# Side-chain swaps in an antibody against a lipocalin-like protein

The target, a lipocalin-like domain-containing protein from Bacteroidota: METKKNGYSAVMGGILAVWLMACSSGASVEGEWIEPVPGMEHLTQGISLQPDGKASSIHMATLQYESWKQEGDNLILTGKSIGNHQTLAFSDTLVIEKVTSDSLVLKRGSLRLKYAKRK

The starting antibody Fv: VH: EVQLLESGGGLVQPGGSLRLSCAASGFTFERFAMSWVRQAPGKGLEWVSAIPSVGDPAYYADSVKGRFTISRDNSKNTLYLQMNSLRDEDTAVYYCAKQVDYDVSVFFSDWGQGTLVTVSS VL: DIQMTQSPSSLSASVGDRVTITCQASQDISYSLNWYQQRPGKAPKLLIFEADSLHTGVPSRFSGSGSGTDFTFTISSLQPEDIATYYCQQGDEGQWTFGQGTKLEIK

Here is the predicted structure of the unmutated complex.
Amino acid sequence: METKKNGYSAVMGGILAVWLMACSSGASVEGEWIEPVPGMEHLTQGISLQPDGKASSIHMATLQYESWKQEGDNLILTGKSIGNHQTLAFSDTLVIEKVTSDSLVLKRGSLRLKYAKRK
Amino acid sequence: EVQLLESGGGLVQPGGSLRLSCAASGFTFERFAMSWVRQAPGKGLEWVSAIPSVGDPAYYADSVKGRFTISRDNSKNTLYLQMNSLRDEDTAVYYCAKQVDYDVSVFFSDWGQGTLVTVSS
Amino acid sequence: DIQMTQSPSSLSASVGDRVTITCQASQDISYSLNWYQQRPGKAPKLLIFEADSLHTGVPSRFSGSGSGTDFTFTISSLQPEDIATYYCQQGDEGQWTFGQGTKLEIK
């Protein structure tokens, strides 16, 4: 017996569709984010923030990001630091100051880390 | 323009302790990993310890592990090396080095002039 | 641990000569090899990073090449101010060991 409950699913689906369309903005922190290497500005390095909370490093020798999560304005990065035949866990918490489709600005205290989206 | 100024070296007896400092200027200190590298008189270079830009975790050569502690104060642009249980073989010039961790290589782009540590009775 | 072996241990050459120093790693380090100059009584100075990249402000007479285990450092025309000990250093993950050094003297 069909009931009006299928109408709720359709309405809820419509509401979810509107919600999903609103969430498709380009303001996500996901992407491949690069910066010039400080003091060697012709070289680039950065962070890949992938769907499902995975992360990786771009041209970084020892700090190997593995995962990320966002709690409010905080971007929490975790991974492995590699040196002297040791692999040790690390965590870094940064404040998201700005995110656009092509720019990400992170803060650690007064320090700003400015990234551009990798094309 | 990058300047690294080590201090705190001196004469100390075996088993003693010493704390080295490195004052950094001319670059954004907290963006860089930092290392200590030492050179015994008439010998080559030996990497001693490193601390990443995020301050944790620290790394140590096997010869100093458990005796030396590297630390940094990003608000003072200063790198430290606490050296305990010093031995004759720790006698060296200790260099502060700005570390670059790029692509597949770690290298030391800038060095201080060093501070001499002499461990002798 | 990665062992770094330089050859020769010492070398004497005339101003204007081409000087070649080699460095051999005990395992494949790709191009993670760096070269430093240490003049007598001075701190080391980075010359070349990642085998062949010249550091800012380093004269073009200095060059490097190689990958894997075998690396070469060259001074194309030796100058009096090049009296120094030269070190290779591997920057591969794990540790950052130096070669034993090559002392360069001018005849």

The site spans several target strands and the loops around Met40, Ala61 and Asn84. The heavy chain makes most of the starting contacts, with the light chain reaching Met40, Leu43 and His85. Antibody residues are marked heavy or light and numbered sequentially along each chain; unmarked residues belong to the target.

All structures and binding changes here are computed, and none is measured in the lab. Each trial modifies, and is compared with, the template: the best design so far.

## Trial 1

What does heavy D101N do in CDR-H3?

Prediction: Binding is essentially unchanged. Like the aspartate, heavy Asn101 hydrogen-bonds to Thr62 and rests against it, although the backbone bond with Ala61 is lost. The similarly shaped amide seems an adequate stand-in here, and the template stays.

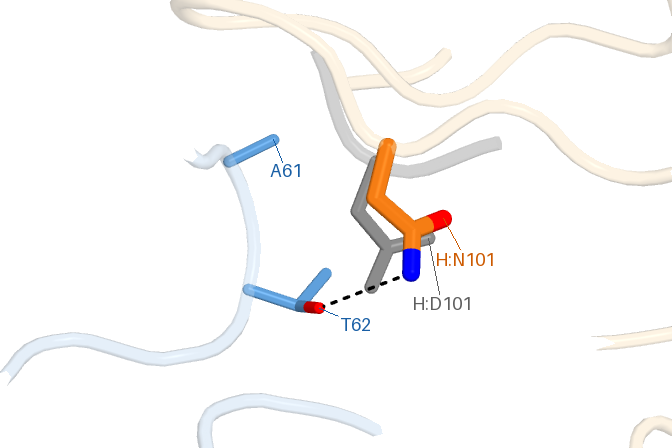
Heavy D101N beside Ala61 and Thr62, with the old side chain gray, the new one orange and target residues blue. The close-ups each come from a single predicted structure, whose polar contacts are dashed; a bond that most other predictions lack is treated as absent in the text.

## Trial 2

How does heavy V54I fare in CDR-H2?

Prediction: The calculation has no real preference. Heavy Val54 lies against Asp92, whereas the longer isoleucine meets Phe90. One contact replaces another, and the swap is not kept.

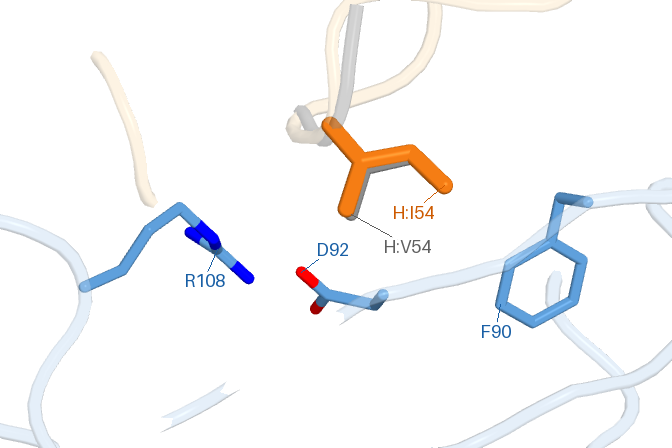
Heavy V54I near Phe90, Asp92 and Arg108.

## Trial 3

What follows from heavy Y102L in CDR-H3?

Prediction: The variant is expected to be a weaker binder. Heavy Tyr102 nestles against Val37, Leu43 and His59, but with leucine no reliable pose emerges. A broad aromatic ring probably spans these residues better than a short, branched chain. Tyrosine stays.

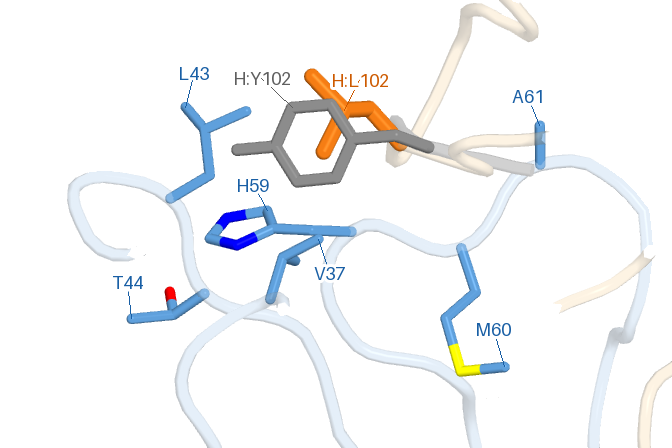
Heavy Y102L among Val37, Leu43, His59 and their neighbors.

## Trial 4

What happens when heavy V54I, P57I and D103N come together?

Prediction: The modelled interface improves, and this becomes the template. Heavy Ile54 reaches Leu63 and Phe90 as well as Asp92. Heavy Ile57 keeps the proline's contact with Leu88, which heavy Tyr59 now also touches. Heavy Asn103 retains the backbone bond with His59.

Fuller coverage of the hydrophobic strand residues is a plausible cause. However, heavy V54I alone made no difference, and no single swap can take the credit.

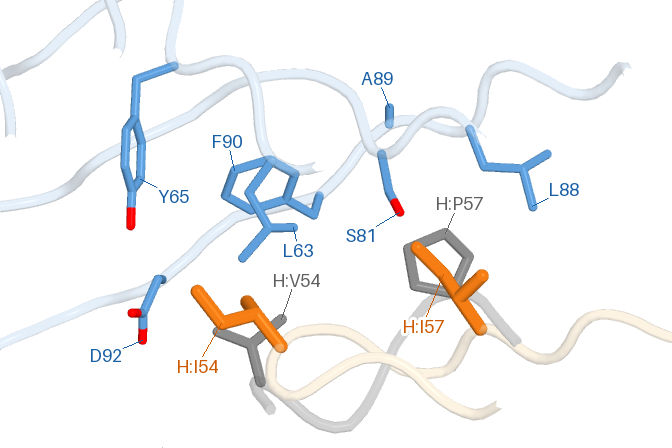
Heavy V54I and P57I facing Leu63, Leu88, Phe90 and Asp92.

## Trial 5

How does the template respond to heavy I54V, Y59R and F107Q?

Prediction: Binding is greatly reduced, and the complex cannot be placed with confidence. In the template, heavy Ile54 covers Leu63, Phe90 and Asp92, and heavy Phe107 lies on Met40. Heavy Tyr59 hydrogen-bonds to Ser81 while lying along Gly83, Asn84, Gln86 and Leu88.

The starting design accommodates heavy Val54, so suspicion falls on replacing two rings with flexible polar chains, though their effects cannot be separated. All three swaps are dropped.

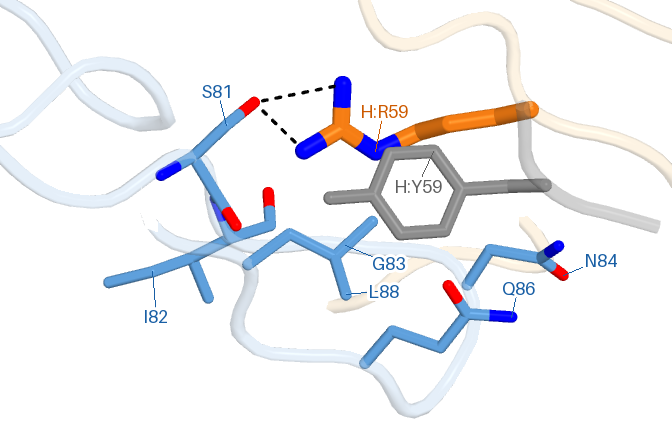
Heavy Y59R beside Ser81, Gly83, Asn84, Gln86 and Leu88.

## Trial 6

What is the effect of heavy S105R in CDR-H3?

Prediction: The swap is disfavored by the calculation. Serine and arginine both only graze Ala61. Elsewhere, heavy Phe32 gains Gly39 and heavy Val104 gains Ala61, but heavy Ile54 loses Leu63 and Asp92, and heavy Asp101 loses its backbone bond with Ala61. The bulky cation may shift how the antibody sits, so serine remains.

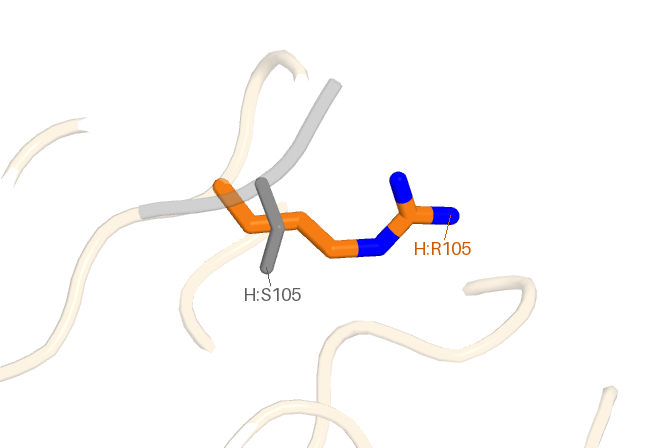
Heavy S105R, with no target residue close enough to draw.

## Trial 7

Where does heavy P52N in CDR-H2 lead?

Prediction: This variant is inferior by the score and is set aside. Heavy Pro52 merely brushes Ser81, and asparagine finds no lasting partner. Meanwhile heavy Ile54 loses Leu63 and Phe90, suggesting that the rigid proline holds the loop in shape for its neighbor.

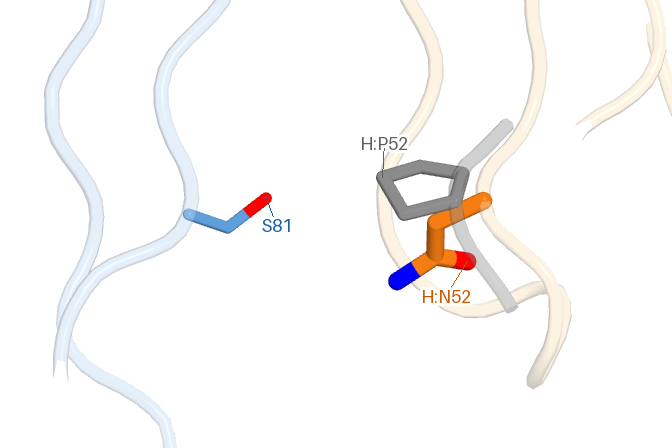
Heavy P52N near Ser81.

## Trial 8

What does heavy S105N do?

Prediction: Binding stays about the same. Asparagine skims Ala61 just as serine does, and heavy Asn103 adds a backbone bond with Ala61 without evident benefit. This peripheral position seems to accept a modest, neutral side chain more readily than arginine. The template stays.

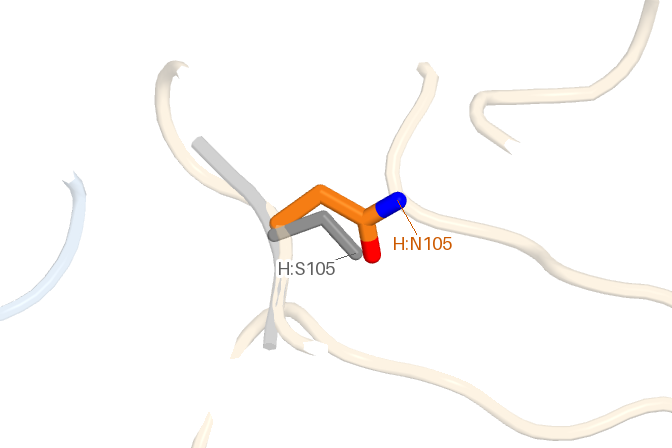
Heavy S105N, with no target residue within drawing range.

## Trial 9

How does heavy D101N fare on the present template?

Prediction: The modelled interface deteriorates. Heavy Asn101 preserves the contacts with Ala61 and Thr62, and light Gly94 even gains a backbone bond with Asn84. These contacts do not explain why a previously neutral swap now costs something. Aspartate is retained.

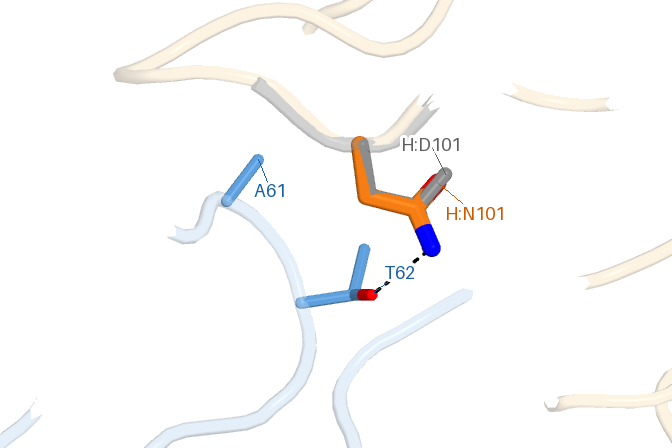
Heavy D101N next to Ala61 and Thr62.

## Trial 10

What follows from heavy N103L in CDR-H3?

Prediction: The two designs are about level by the score. Leucine keeps the backbone bond with His59 and adds packing against it. Heavy Asp101 gains packing on Ala61, while heavy Ile54 loses Asp92. Aspartate, asparagine and leucine all make the His59 bond, so the main chain probably matters most here. The swap is not adopted.

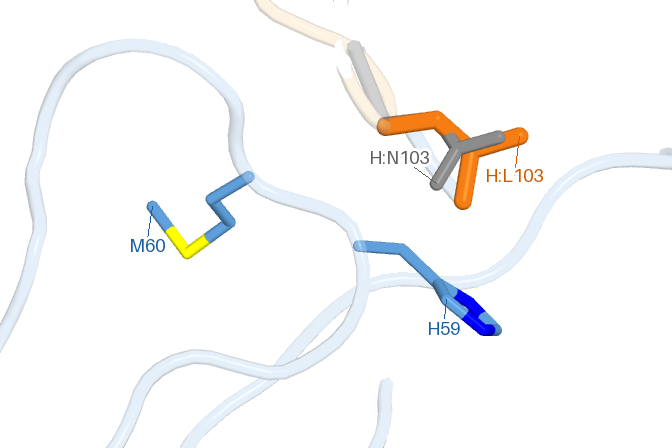
Heavy N103L beside His59 and Met60.

## Trial 11

What is the effect of light Q95G in CDR-L3?

Prediction: Binding is improved, giving a new template. Light Gln95 has a backbone hydrogen bond to Asn84, whereas glycine only brushes Asn84 and His85, and heavy Tyr59 also loses its packing on Asn84.

The gains lie nearby: light Glu93 settles against Ile82 and pairs its backbone with that of His85, and light Asp1 adds a backbone bond to His85. Glycine's small size and flexibility may let CDR-L3 fit this target loop more closely.

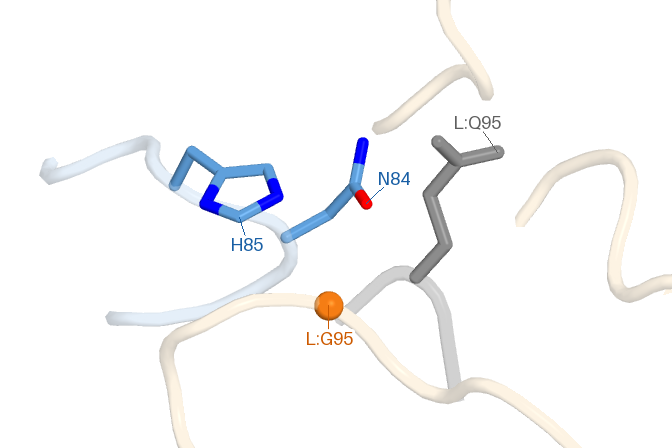
Light Q95G facing Asn84 and His85.

## Trial 12

What happens when heavy R31K, I54M and Y102L come together?

Prediction: A much weaker binder is expected, with no dependable pose. In the template, heavy Arg31 forms a salt bridge with Glu35 and lies across Pro38, Leu111 and Leu113. Heavy Ile54 touches Leu63, Phe90, Asp92 and Arg108, and heavy Tyr102 covers Val37, Leu43 and His59.

Lysine lacks arginine's flat guanidinium group, and methionine is more flexible than isoleucine. Yet heavy Y102L is already unfavorable alone, so the other two swaps cannot be judged individually. None is kept.

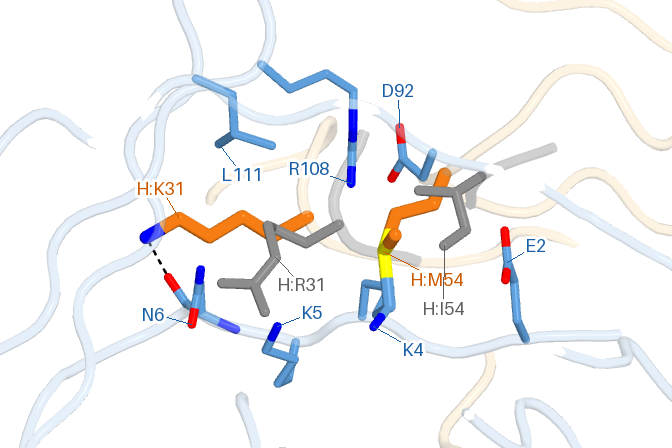
Heavy I54M and R31K with Asp92, Arg108, Leu111 and target N-terminal residues including Lys4 and Lys5.

## Trial 13

What does heavy D101N do with light Gly95 in place?

Prediction: Binding is reduced, and aspartate stays. The Ala61 and Thr62 contacts persist, and only light Asp1's backbone bond to His85 disappears. Nothing local accounts for the drop; any advantage of the charged side chain seems to depend on the surrounding design.

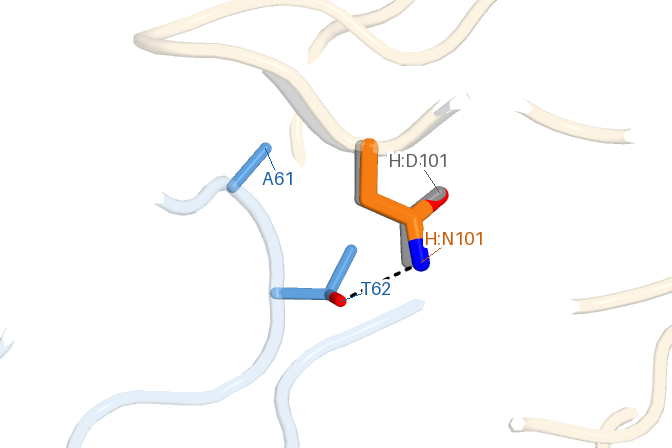
Heavy D101N alongside Ala61 and Thr62.

## Trial 14

How does light G94L fare in CDR-L3?

Prediction: The calculation strongly disfavors it. Leucine presses against Gly83 and Asn84, but glycine's backbone bond to His85 is gone. Light Asp1 and light Glu93 lose their backbone bonds to His85 too. Light Glu93 makes a different hydrogen bond to His85 but leaves Ile82. The added bulk appears to disturb the fit between the loops, and the template stays.

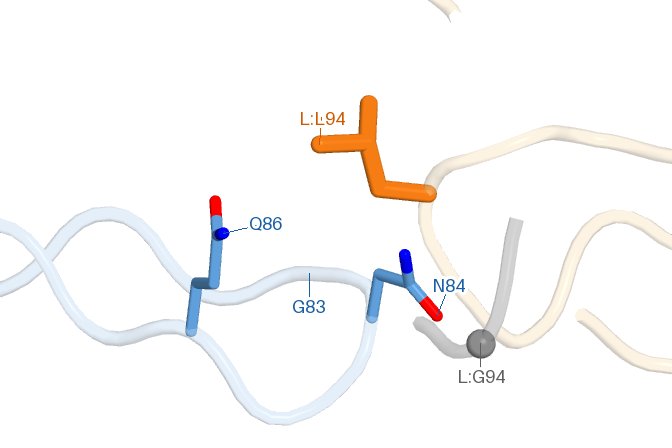
Light G94L near Gly83, Asn84 and Gln86, with the old binder laid onto the new pose.

## Trial 15

Where do heavy R31W, F32W and D101Y lead?

Prediction: The modelled interface deteriorates sharply, leaving no trustworthy pose. The swaps replace heavy Arg31, which pairs with Glu35, heavy Phe32, which rests on Pro38, and heavy Asp101, which bonds to Ala61 and Thr62. Three larger aromatics may crowd the site while removing polar partners, but the blame cannot be divided. All are discarded.

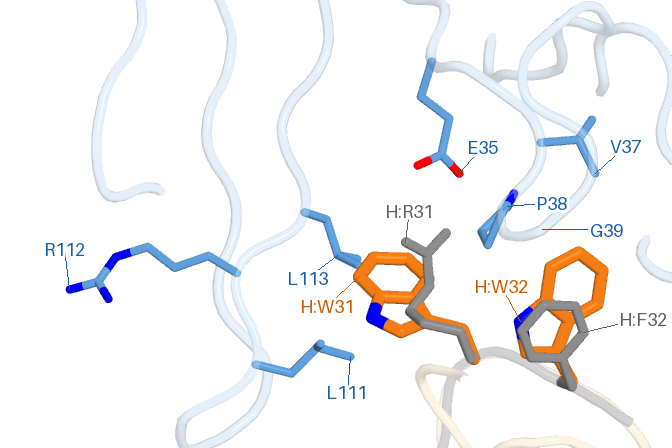
Heavy R31W and F32W laid onto the earlier design's pose, near Glu35, Pro38, Leu111 and Leu113.

## Trial 16

What follows from heavy F32I in CDR-H1?

Prediction: The variant is superior by the score and becomes the template. Isoleucine contacts Pro38 as phenylalanine does, and light His55 now reaches Met40. A smaller hydrophobic side chain may let this target loop settle closer, though the contacts offer only a partial explanation.

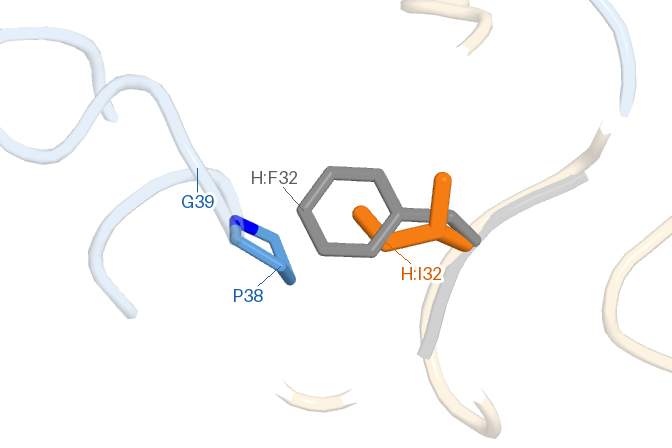
Heavy F32I beside Pro38 and Gly39.

## Trial 17

What is the effect of light G94K?

Prediction: Binding is reduced, so the swap is dropped. In this template light Gly94 only grazes Asn84 and His85, whereas lysine packs against His85 and makes a backbone bond to it. Those added contacts do not explain the decline. Since leucine is also disfavored, the loop may need glycine's backbone freedom.

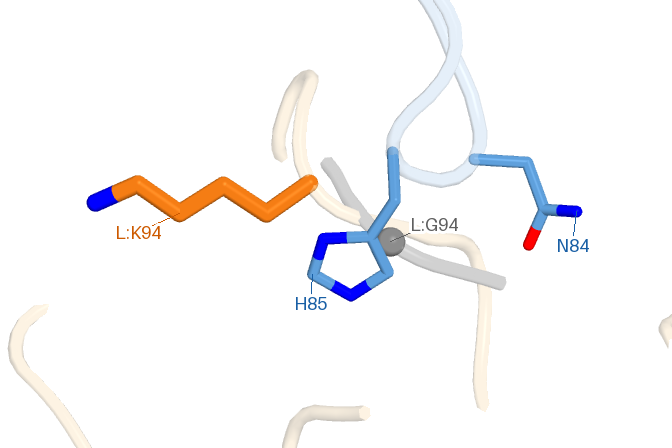
Light G94K near Asn84 and His85.

## The resulting design

The best design comes from trial 16 and carries heavy F32I, V54I, P57I and D103N with light Q95G. It is predicted to bind far better than the start, with a confidently modelled interface.

Its sequence: VH: EVQLLESGGGLVQPGGSLRLSCAASGFTFERIAMSWVRQAPGKGLEWVSAIPSIGDIAYYADSVKGRFTISRDNSKNTLYLQMNSLRDEDTAVYYCAKQVDYNVSVFFSDWGQGTLVTVSS VL: DIQMTQSPSSLSASVGDRVTITCQASQDISYSLNWYQQRPGKAPKLLIFEADSLHTGVPSRFSGSGSGTDFTFTISSLQPEDIATYYCQQGDEGGWTFGQGTKLEIK

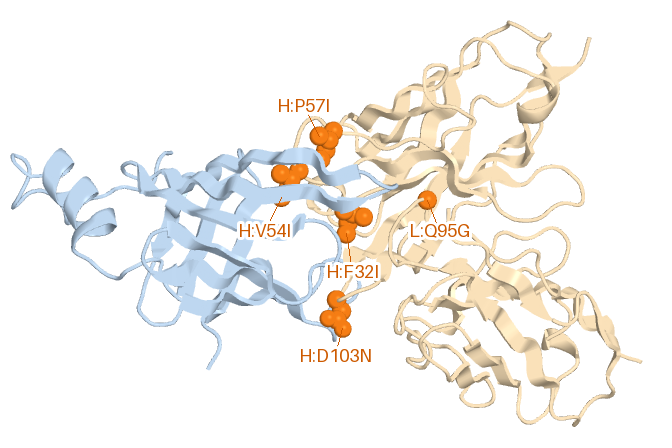
The whole final complex, with the target pale blue, the binder pale orange and side chains that differ from the start as orange spheres.

## What the target wants

The predictions favor hydrophobic side chains on both the strands and the loops. Heavy Ile54 covers Leu63 and Phe90, and heavy Ile57 covers Leu88, though their benefit appears only in a combined change. Isoleucine is preferred to phenylalanine at heavy 32, against Pro38, and tyrosine to leucine at heavy 102, against Val37, Leu43 and His59. Met40 is met by heavy Val100 and Phe107 and by light Phe49 and His55.

Among the polar contacts, heavy Asp101 at Ala61 and Thr62 matches or beats asparagine on every template tried. Heavy Arg31 at Glu35 and heavy Tyr59 at Ser81 look worth keeping, although neither is tested alone. Heavy 103 binds His59 through its backbone and tolerates either asparagine or leucine.

The calculations also favor residues that seem to shape the loops: proline at heavy 52 and glycine at light 94 and 95, opposite Asn84 and His85. They argue against bulk at light 94, arginine at heavy 105, and replacing several well-connected interface residues at once with very different side chains.